# Designing a minibinder against a MoaD/ThiS family protein

A phenylalanine sits just before the glycine-rich tail of our target, a MoaD/ThiS family protein from the TACK group, offering a large nonpolar ring beside a stretch of mostly bare backbone. The binder is a 94-residue helical miniprotein.

Target sequence: MLVNIKFVGRTRELSGTGELQLHIPGAAKVTLRDVISALRERGVRVDAEEPGVLVLVNGRNASFIKGLDTEVDDKSEVVIAYFSGGG

Starting binder: NARGRRAARDARDNEFIIKLFLRNAKGAPAAEIASMIAHARIARASIEREIRRLERAPDRDDPETQEQIRNLKEQVRKFDRLIAELQREVRRAQ

Backbone model:
């Protein structure tokens, strides 16, 4: 399954790009937990529970859906944003 | 230059989040709008911290630094307008 991810703020620097298409093999159902694990394997470390981190699935904060258990698919828009103090 | 390019990217990121929050607040439950306000305030506070850093930097009098301060102050105003709109939306949702 291909999952599209948009990075905003500091997470853009961690990913090396503003957008990424993740291939998550073998799963009909993919969760944000699986997405974060796949990002970590690519060297992109995101702490979804850190204050100031915002994870949106189709425009909705995942914490109001199922958090890390929120299901996504190849039609989902996943936005990971992290705004912290400037450098 | 790289400093100007980073500032432009940050401004585009801020505008993206502002538009997204305005769109998603319409019809949203009050708790979700309150969360948007909290995140907007965190982003705003981050920008104000950078303004203060630049105002105290050794190069604070450089034209490029002064322009960056002006641009960041404009971003603070955009977040203030967003927060005001979200506060109206959360009251409507209650």
């Amino acid at each position: 399954m291909l999952v599209n991810i948009k990075f905003v703020g500091r997470t853009r620097e961690l990913s090396g790009t503003g957008e990424l298409q993740l291939h998550i093999p073998g799963a009909a159902k993919v969760t944000l937990r699986d997405v974060i694990s796949a990002l970590r394997e690519r060297g992109v470390r995101v702490d979804a529970e850190e204050p100031g981190v915002l994870v949106l699935v189709n425009g909705r904060n995942a914490s109001f859906i199922k958090g890390l258990d929120t299901e996504v698919d190849d039609k989902s828009e996943v936005v990971i944003a992290y705004f912290s103090g400037g450098g | 230059n790289a400093r100007g390019r980073r500032a432009a990217r940050d401004a585009r990121d801020n505008e993206f989040i502002i538009k997204l929050f305005l769109r998603n607040a319409k019809g949203a439950p009050a708790a979700e709008i309150a969360s948007m306000i909290a995140h907007a305030r965190i982003a705003r506070a981050s920008i104000e911290r950078e303004i203060r850093r630049l105002e105290r930097a050794p190069d604070r009098d450089d034209p490029e630094t002064q322009e960056q301060i002006r641009n960041l102050k404009e971003q603070v105003r955009k977040f203030d307008r967003l927060i005001a709109e979200l506060q109206r939306e959360v009251r409507r949702a209650q």

All structures and outcomes here are computed predictions, untested by experiment.

At the start, binder helix 1 lies against target Val8, Arg12, Leu54, Leu56 and Phe83, while helix 2 reaches Gly52, Leu54, Arg60, Phe64 and Phe83. Each variant makes one substitution in the baseline, the best design up to that point.

## Glu32 to Tyr

Replacing Glu32 with Tyr, in helix 2, decreases predicted affinity. The glutamate forms a salt bridge with target Arg60 and rests against Phe64. Tyrosine touches both and also contacts Asn61, hydrogen bonding to its backbone, but this apparently cannot make up for the lost charge pair.

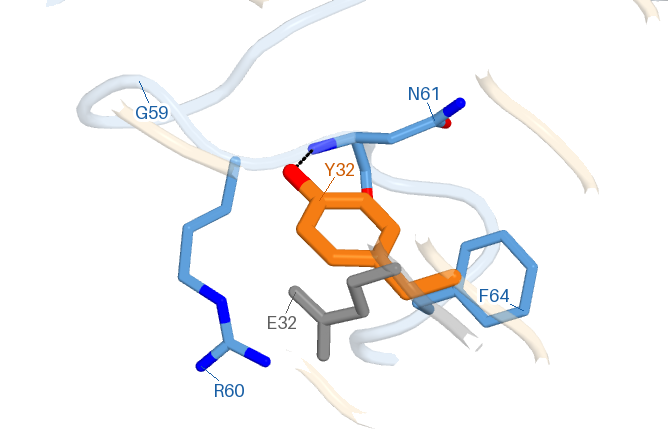
Glu32 to Tyr near Gly59, Arg60, Asn61 and Phe64, with the old side chain gray, the new one orange and target residues blue. Only one of the repeated predictions is pictured each time, with dashes for its possible hydrogen bonds; a bond that most other predictions lack is treated as absent in the text.

## Glu32 to Met

With Met in place of Glu32, the binder is predicted to bind much more weakly. Methionine reaches target Arg60 and Phe64 but offers neither a salt bridge nor tyrosine's hydrogen bond. Nonpolar contact alone seems a poor replacement.

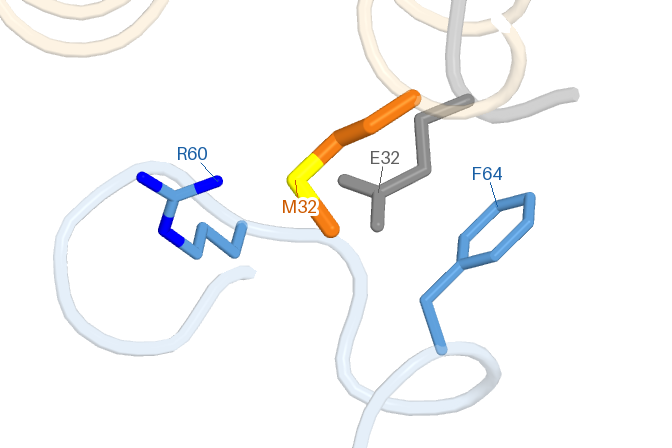
Glu32 to Met beside target Arg60 and Phe64.

## His39 to Lys

Changing His39 to Lys, in helix 2, increases predicted affinity. Lysine keeps histidine's contact with target Leu54 and adds a hydrogen bond to the Pro51 backbone, a natural use for a long chain tipped with an amine.

The binder also shifts. Its Asp10, Asp13 and Asn14 gain contacts with target Ser84, Gly9 and Phe83, respectively, while Phe16 leaves Lys6 and Val79, and Asn24 no longer rests against Gly59. The benefit may come from the new bond, the shift or both. Lys39 joins the baseline.

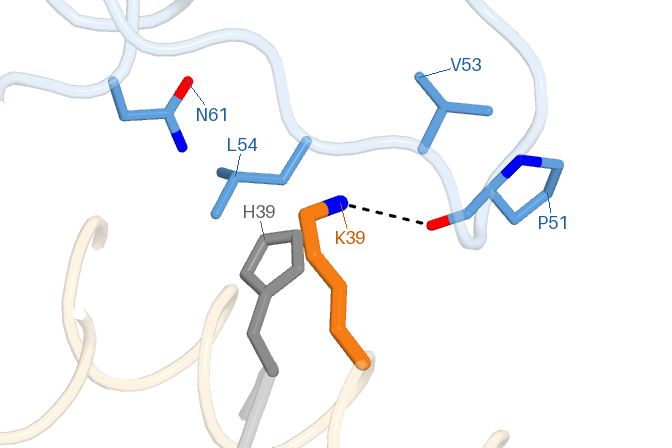
His39 to Lys among target Pro51, Val53, Leu54 and Asn61.

## Asp13 to Gly

Substituting Gly for Asp13, in helix 1, sharply decreases predicted affinity. Aspartate contacts target Val8 and Gly9, hydrogen bonds to the Gly9 backbone and forms a salt bridge with Arg12. Glycine only grazes Val8, and binder Lys39 loses its bond to Pro51. Glycine may also destabilize the helix.

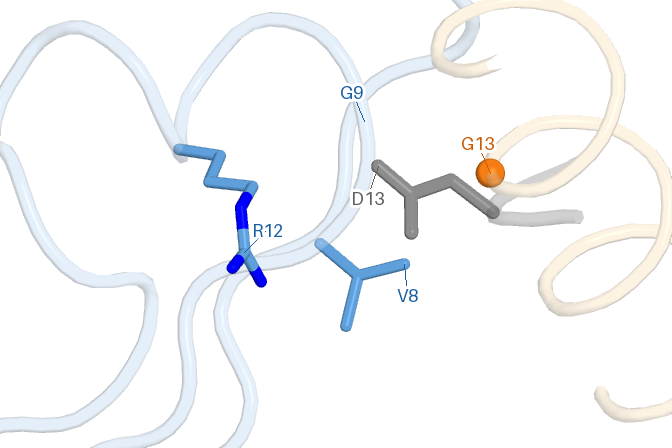
Asp13 to Gly near target Val8, Gly9 and Arg12.

## Ile42 to Val

Ile42 to Val, in helix 2, leaves predicted affinity essentially unchanged. Isoleucine leans against target Pro51, whereas the shorter valine makes no consistent contact, suggesting that this packing contributes little. The baseline keeps Ile42.

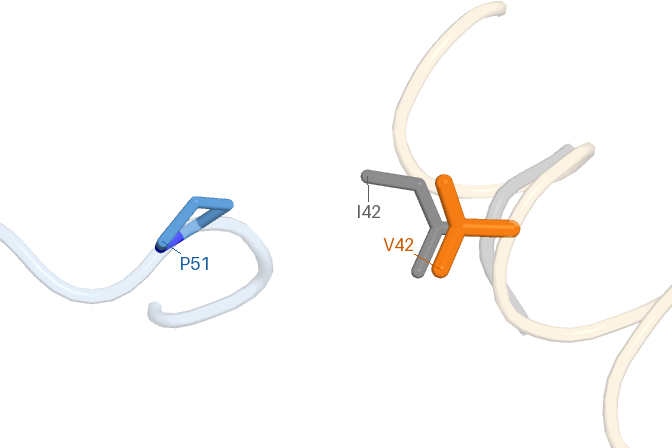
Ile42 to Val beside target Pro51.

## Ser46 to His

Exchanging Ser46 for His, in helix 2, is expected to hurt binding. Serine hydrogen bonds to the backbone of Gly85 in the target's tail, and histidine merely brushes that residue. A short hydroxyl side chain probably suits such a close approach better than a ring.

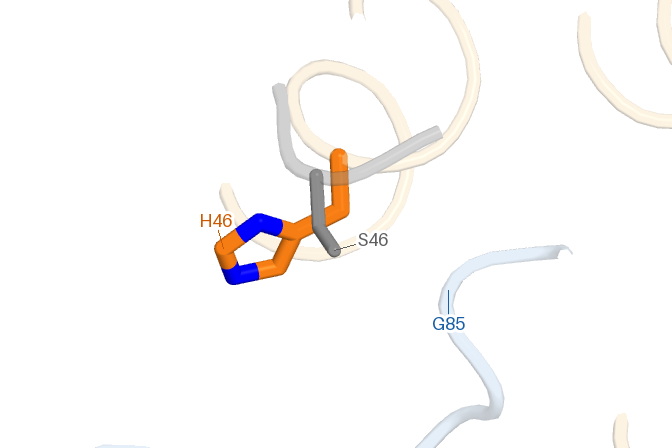
Ser46 to His beside target Gly85.

## Ala43 to Leu

When Ala43 in helix 2 becomes Leu, predicted affinity falls steeply. Alanine's methyl group sits against target Phe83. With leucine, the binder cannot be placed reliably, so crowding of the ring is a plausible cause that we cannot inspect.

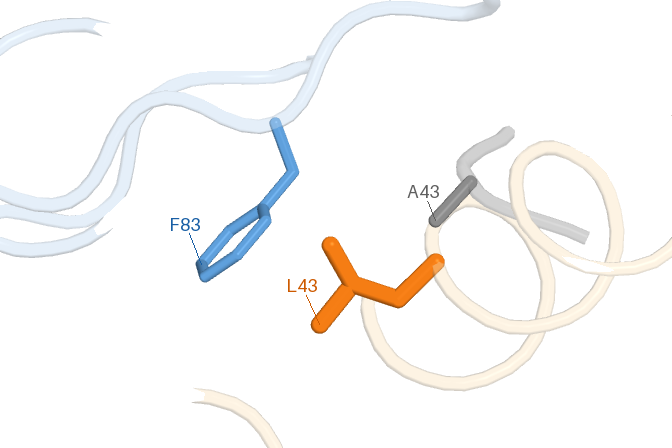
Ala43 to Leu beside target Phe83.

## Asn14 to Gln

The Asn14 to Gln variant, in helix 1, is predicted to bind far more weakly. Asparagine contacts target Phe83 and Ser84 and hydrogen bonds to the Ser84 backbone. Glutamine yields no trustworthy complex. It carries the same amide one carbon farther out, so exact reach may matter.

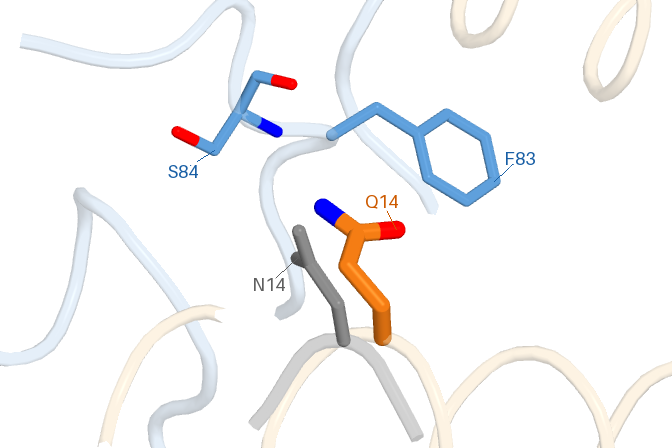
Asn14 to Gln near target Phe83 and Ser84.

## Asp13 to Ser

Putting Ser in place of Asp13 greatly decreases predicted affinity. Serine lightly touches target Val8 and Gly9, without the backbone hydrogen bond or the Arg12 salt bridge. Elsewhere, binder Arg9 leaves Arg12, ending both a contact and a like-charge pairing, Asp10 approaches the similarly charged Glu13, and Lys39 gains a bond to the Val53 backbone. Together, the glycine and serine variants suggest that the carboxylate anchors helix 1.

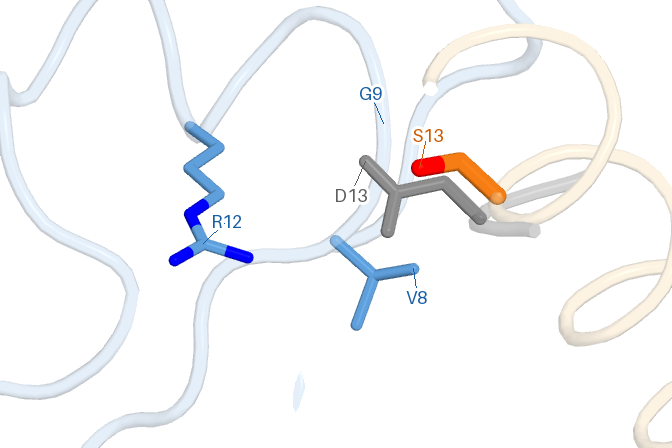
Asp13 to Ser near target Val8, Gly9 and Arg12.

## Ala31 to Ile

Ala31 to Ile, in helix 2, makes little difference to predicted affinity. Alanine only skims target Phe64, and isoleucine finds no lasting partner. The position appears peripheral, and Ala31 stays.

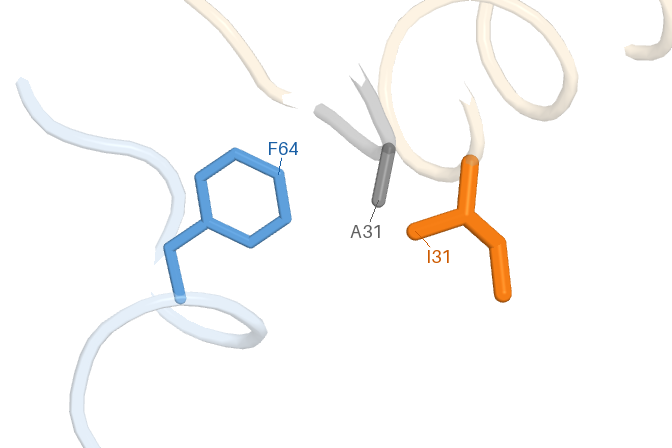
Ala31 to Ile near target Phe64.

## Ser46 to Tyr

Changing Ser46 to Tyr is expected to hurt binding substantially. The hydrogen bond to target Gly85 gives way to faint contacts with Tyr82 and Gly85. Binder Glu50 also loses Gly87, although Lys39 gains a bond to the Val53 backbone. As with histidine, a ring seems too bulky beside the tail.

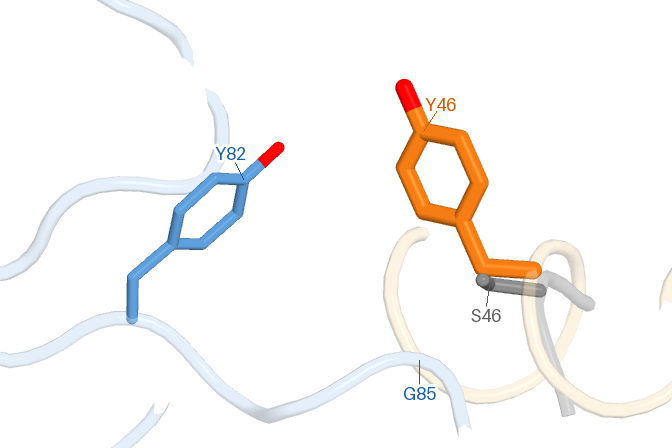
Ser46 to Tyr near target Tyr82 and Gly85.

## Leu72 to Val

With Val replacing Leu72 in helix 3, predicted affinity decreases. Leucine just reaches target Gly86. Valine does not hold that contact, and binder Glu50 loses Gly87. Leucine may help shape the surface that receives the tail.

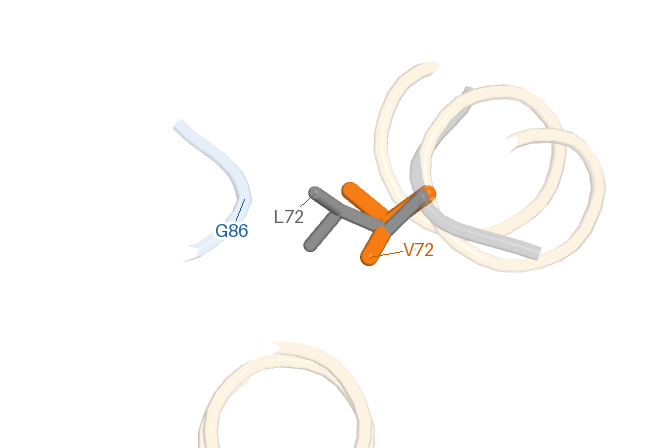
Leu72 to Val near target Gly86.

## Leu72 to Ile

Leu72 to Ile is also predicted to weaken binding. Isoleucine matches leucine in size, yet the light contact with target Gly86 again disappears. Both replacements branch at the beta carbon, so shape or helix packing may matter more than this marginal contact.

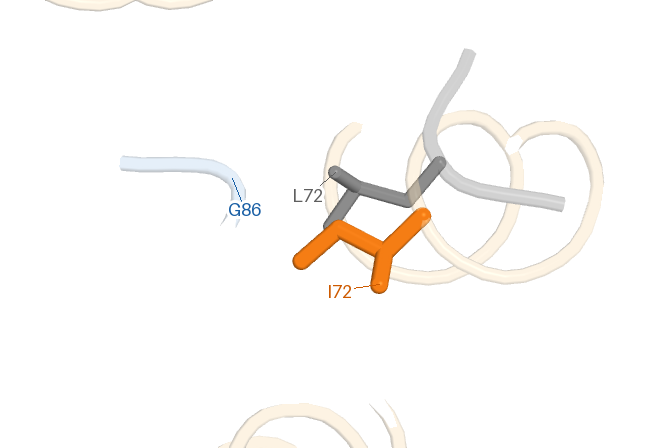
Leu72 to Ile near target Gly86.

## Ile42 to Arg

The Ile42 to Arg variant is predicted to bind more tightly. Isoleucine's packing against target Pro51 is replaced by glancing contacts with Pro51 and Tyr82, which do not explain the gain. As valine suggested, the original packing seems dispensable. Arg42 joins Lys39 in the baseline.

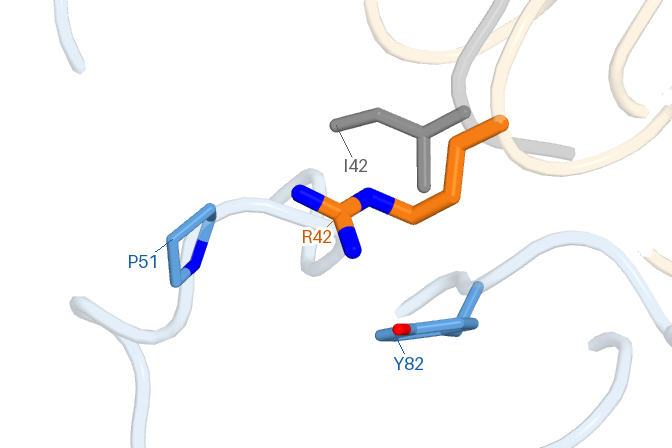
Ile42 to Arg near target Pro51 and Tyr82.

## Ala84 to Arg

Replacing binder Ala84 with Arg, in helix 3, has no clear effect on predicted affinity. Neither side chain makes sustained contact with the target, which probably explains the tolerance. Ala84 is retained.

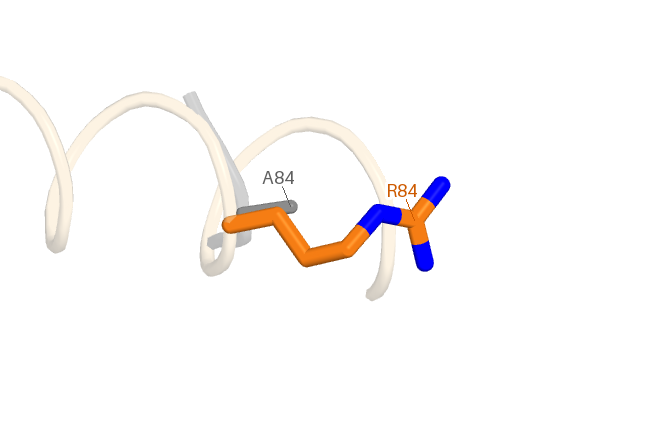
Ala84 to Arg, with no target residue close enough to be drawn.

## Ile17 to Phe

Substituting Phe for Ile17, in helix 1, causes a large drop in predicted affinity. Isoleucine nestles among target Val8, Ala81 and Phe83. With phenylalanine, the binder's placement becomes uncertain. The rigid ring is likely too large for this nonpolar patch.

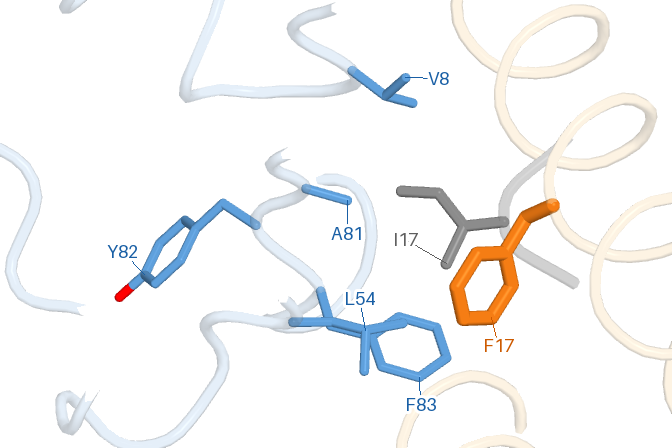
Ile17 to Phe among target Val8, Leu54, Ala81, Tyr82 and Phe83.

## Glu32 to Asp

Shortening Glu32 to Asp decreases predicted affinity. In the current baseline, glutamate contacts target Phe64 without the earlier Arg60 salt bridge, and aspartate does the same. Binder Asn24 gains a hydrogen bond to the Asn61 backbone, and Ala28 meets Phe64. These contacts do not account for the loss, though the three replacements together hint that both length and charge matter.

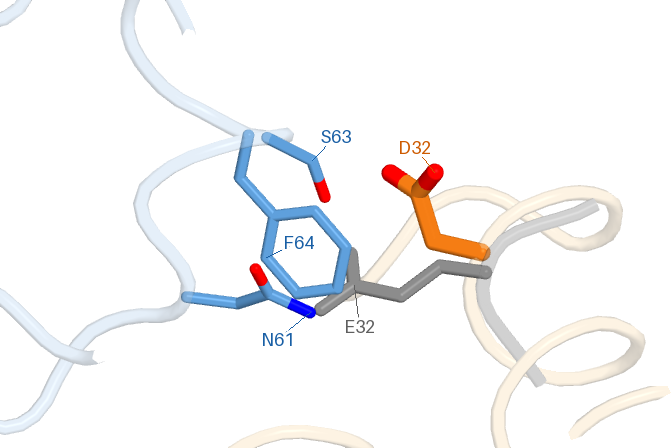
Glu32 to Asp near target Asn61, Ser63 and Phe64.

## The resulting design

The best design carries His39 to Lys and Ile42 to Arg. It is predicted to bind much more tightly than the starting binder, with a confidently modelled interface.

Final binder: NARGRRAARDARDNEFIIKLFLRNAKGAPAAEIASMIAKARRARASIEREIRRLERAPDRDDPETQEQIRNLKEQVRKFDRLIAELQREVRRAQ

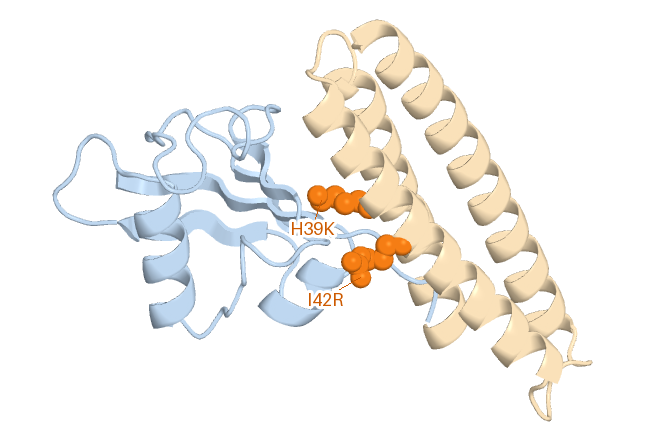
The final complex, with the target pale blue, the binder pale orange and side chains that differ from the start as orange spheres.

## What this target wants

The predictions favor a closely fitted nonpolar center. Target Phe83 is surrounded by binder residues including Ile17, Ile18, Phe21, Ala43 and Phe79, while Leu20 covers target Leu56. Of these, only Ile17 and Ala43 are varied here, and enlarging either is strongly disfavored.

Around that center, they favor polar side chains of the right length: Asp13 for target Arg12 and the Gly9 backbone, and Asn14, Lys39 and Ser46 for the backbones of Ser84, Pro51 and Gly85, respectively. Glutamate is preferred at binder position 32, leucine at 72 and, for unclear reasons, arginine at 42. Positions 31 and 84 tolerate the changes tried.

In the predictions, the changes to avoid are removing the carboxylate at 13, lengthening the amide at 14, adding bulk at 17, 43 or 46, and introducing beta branching at 72.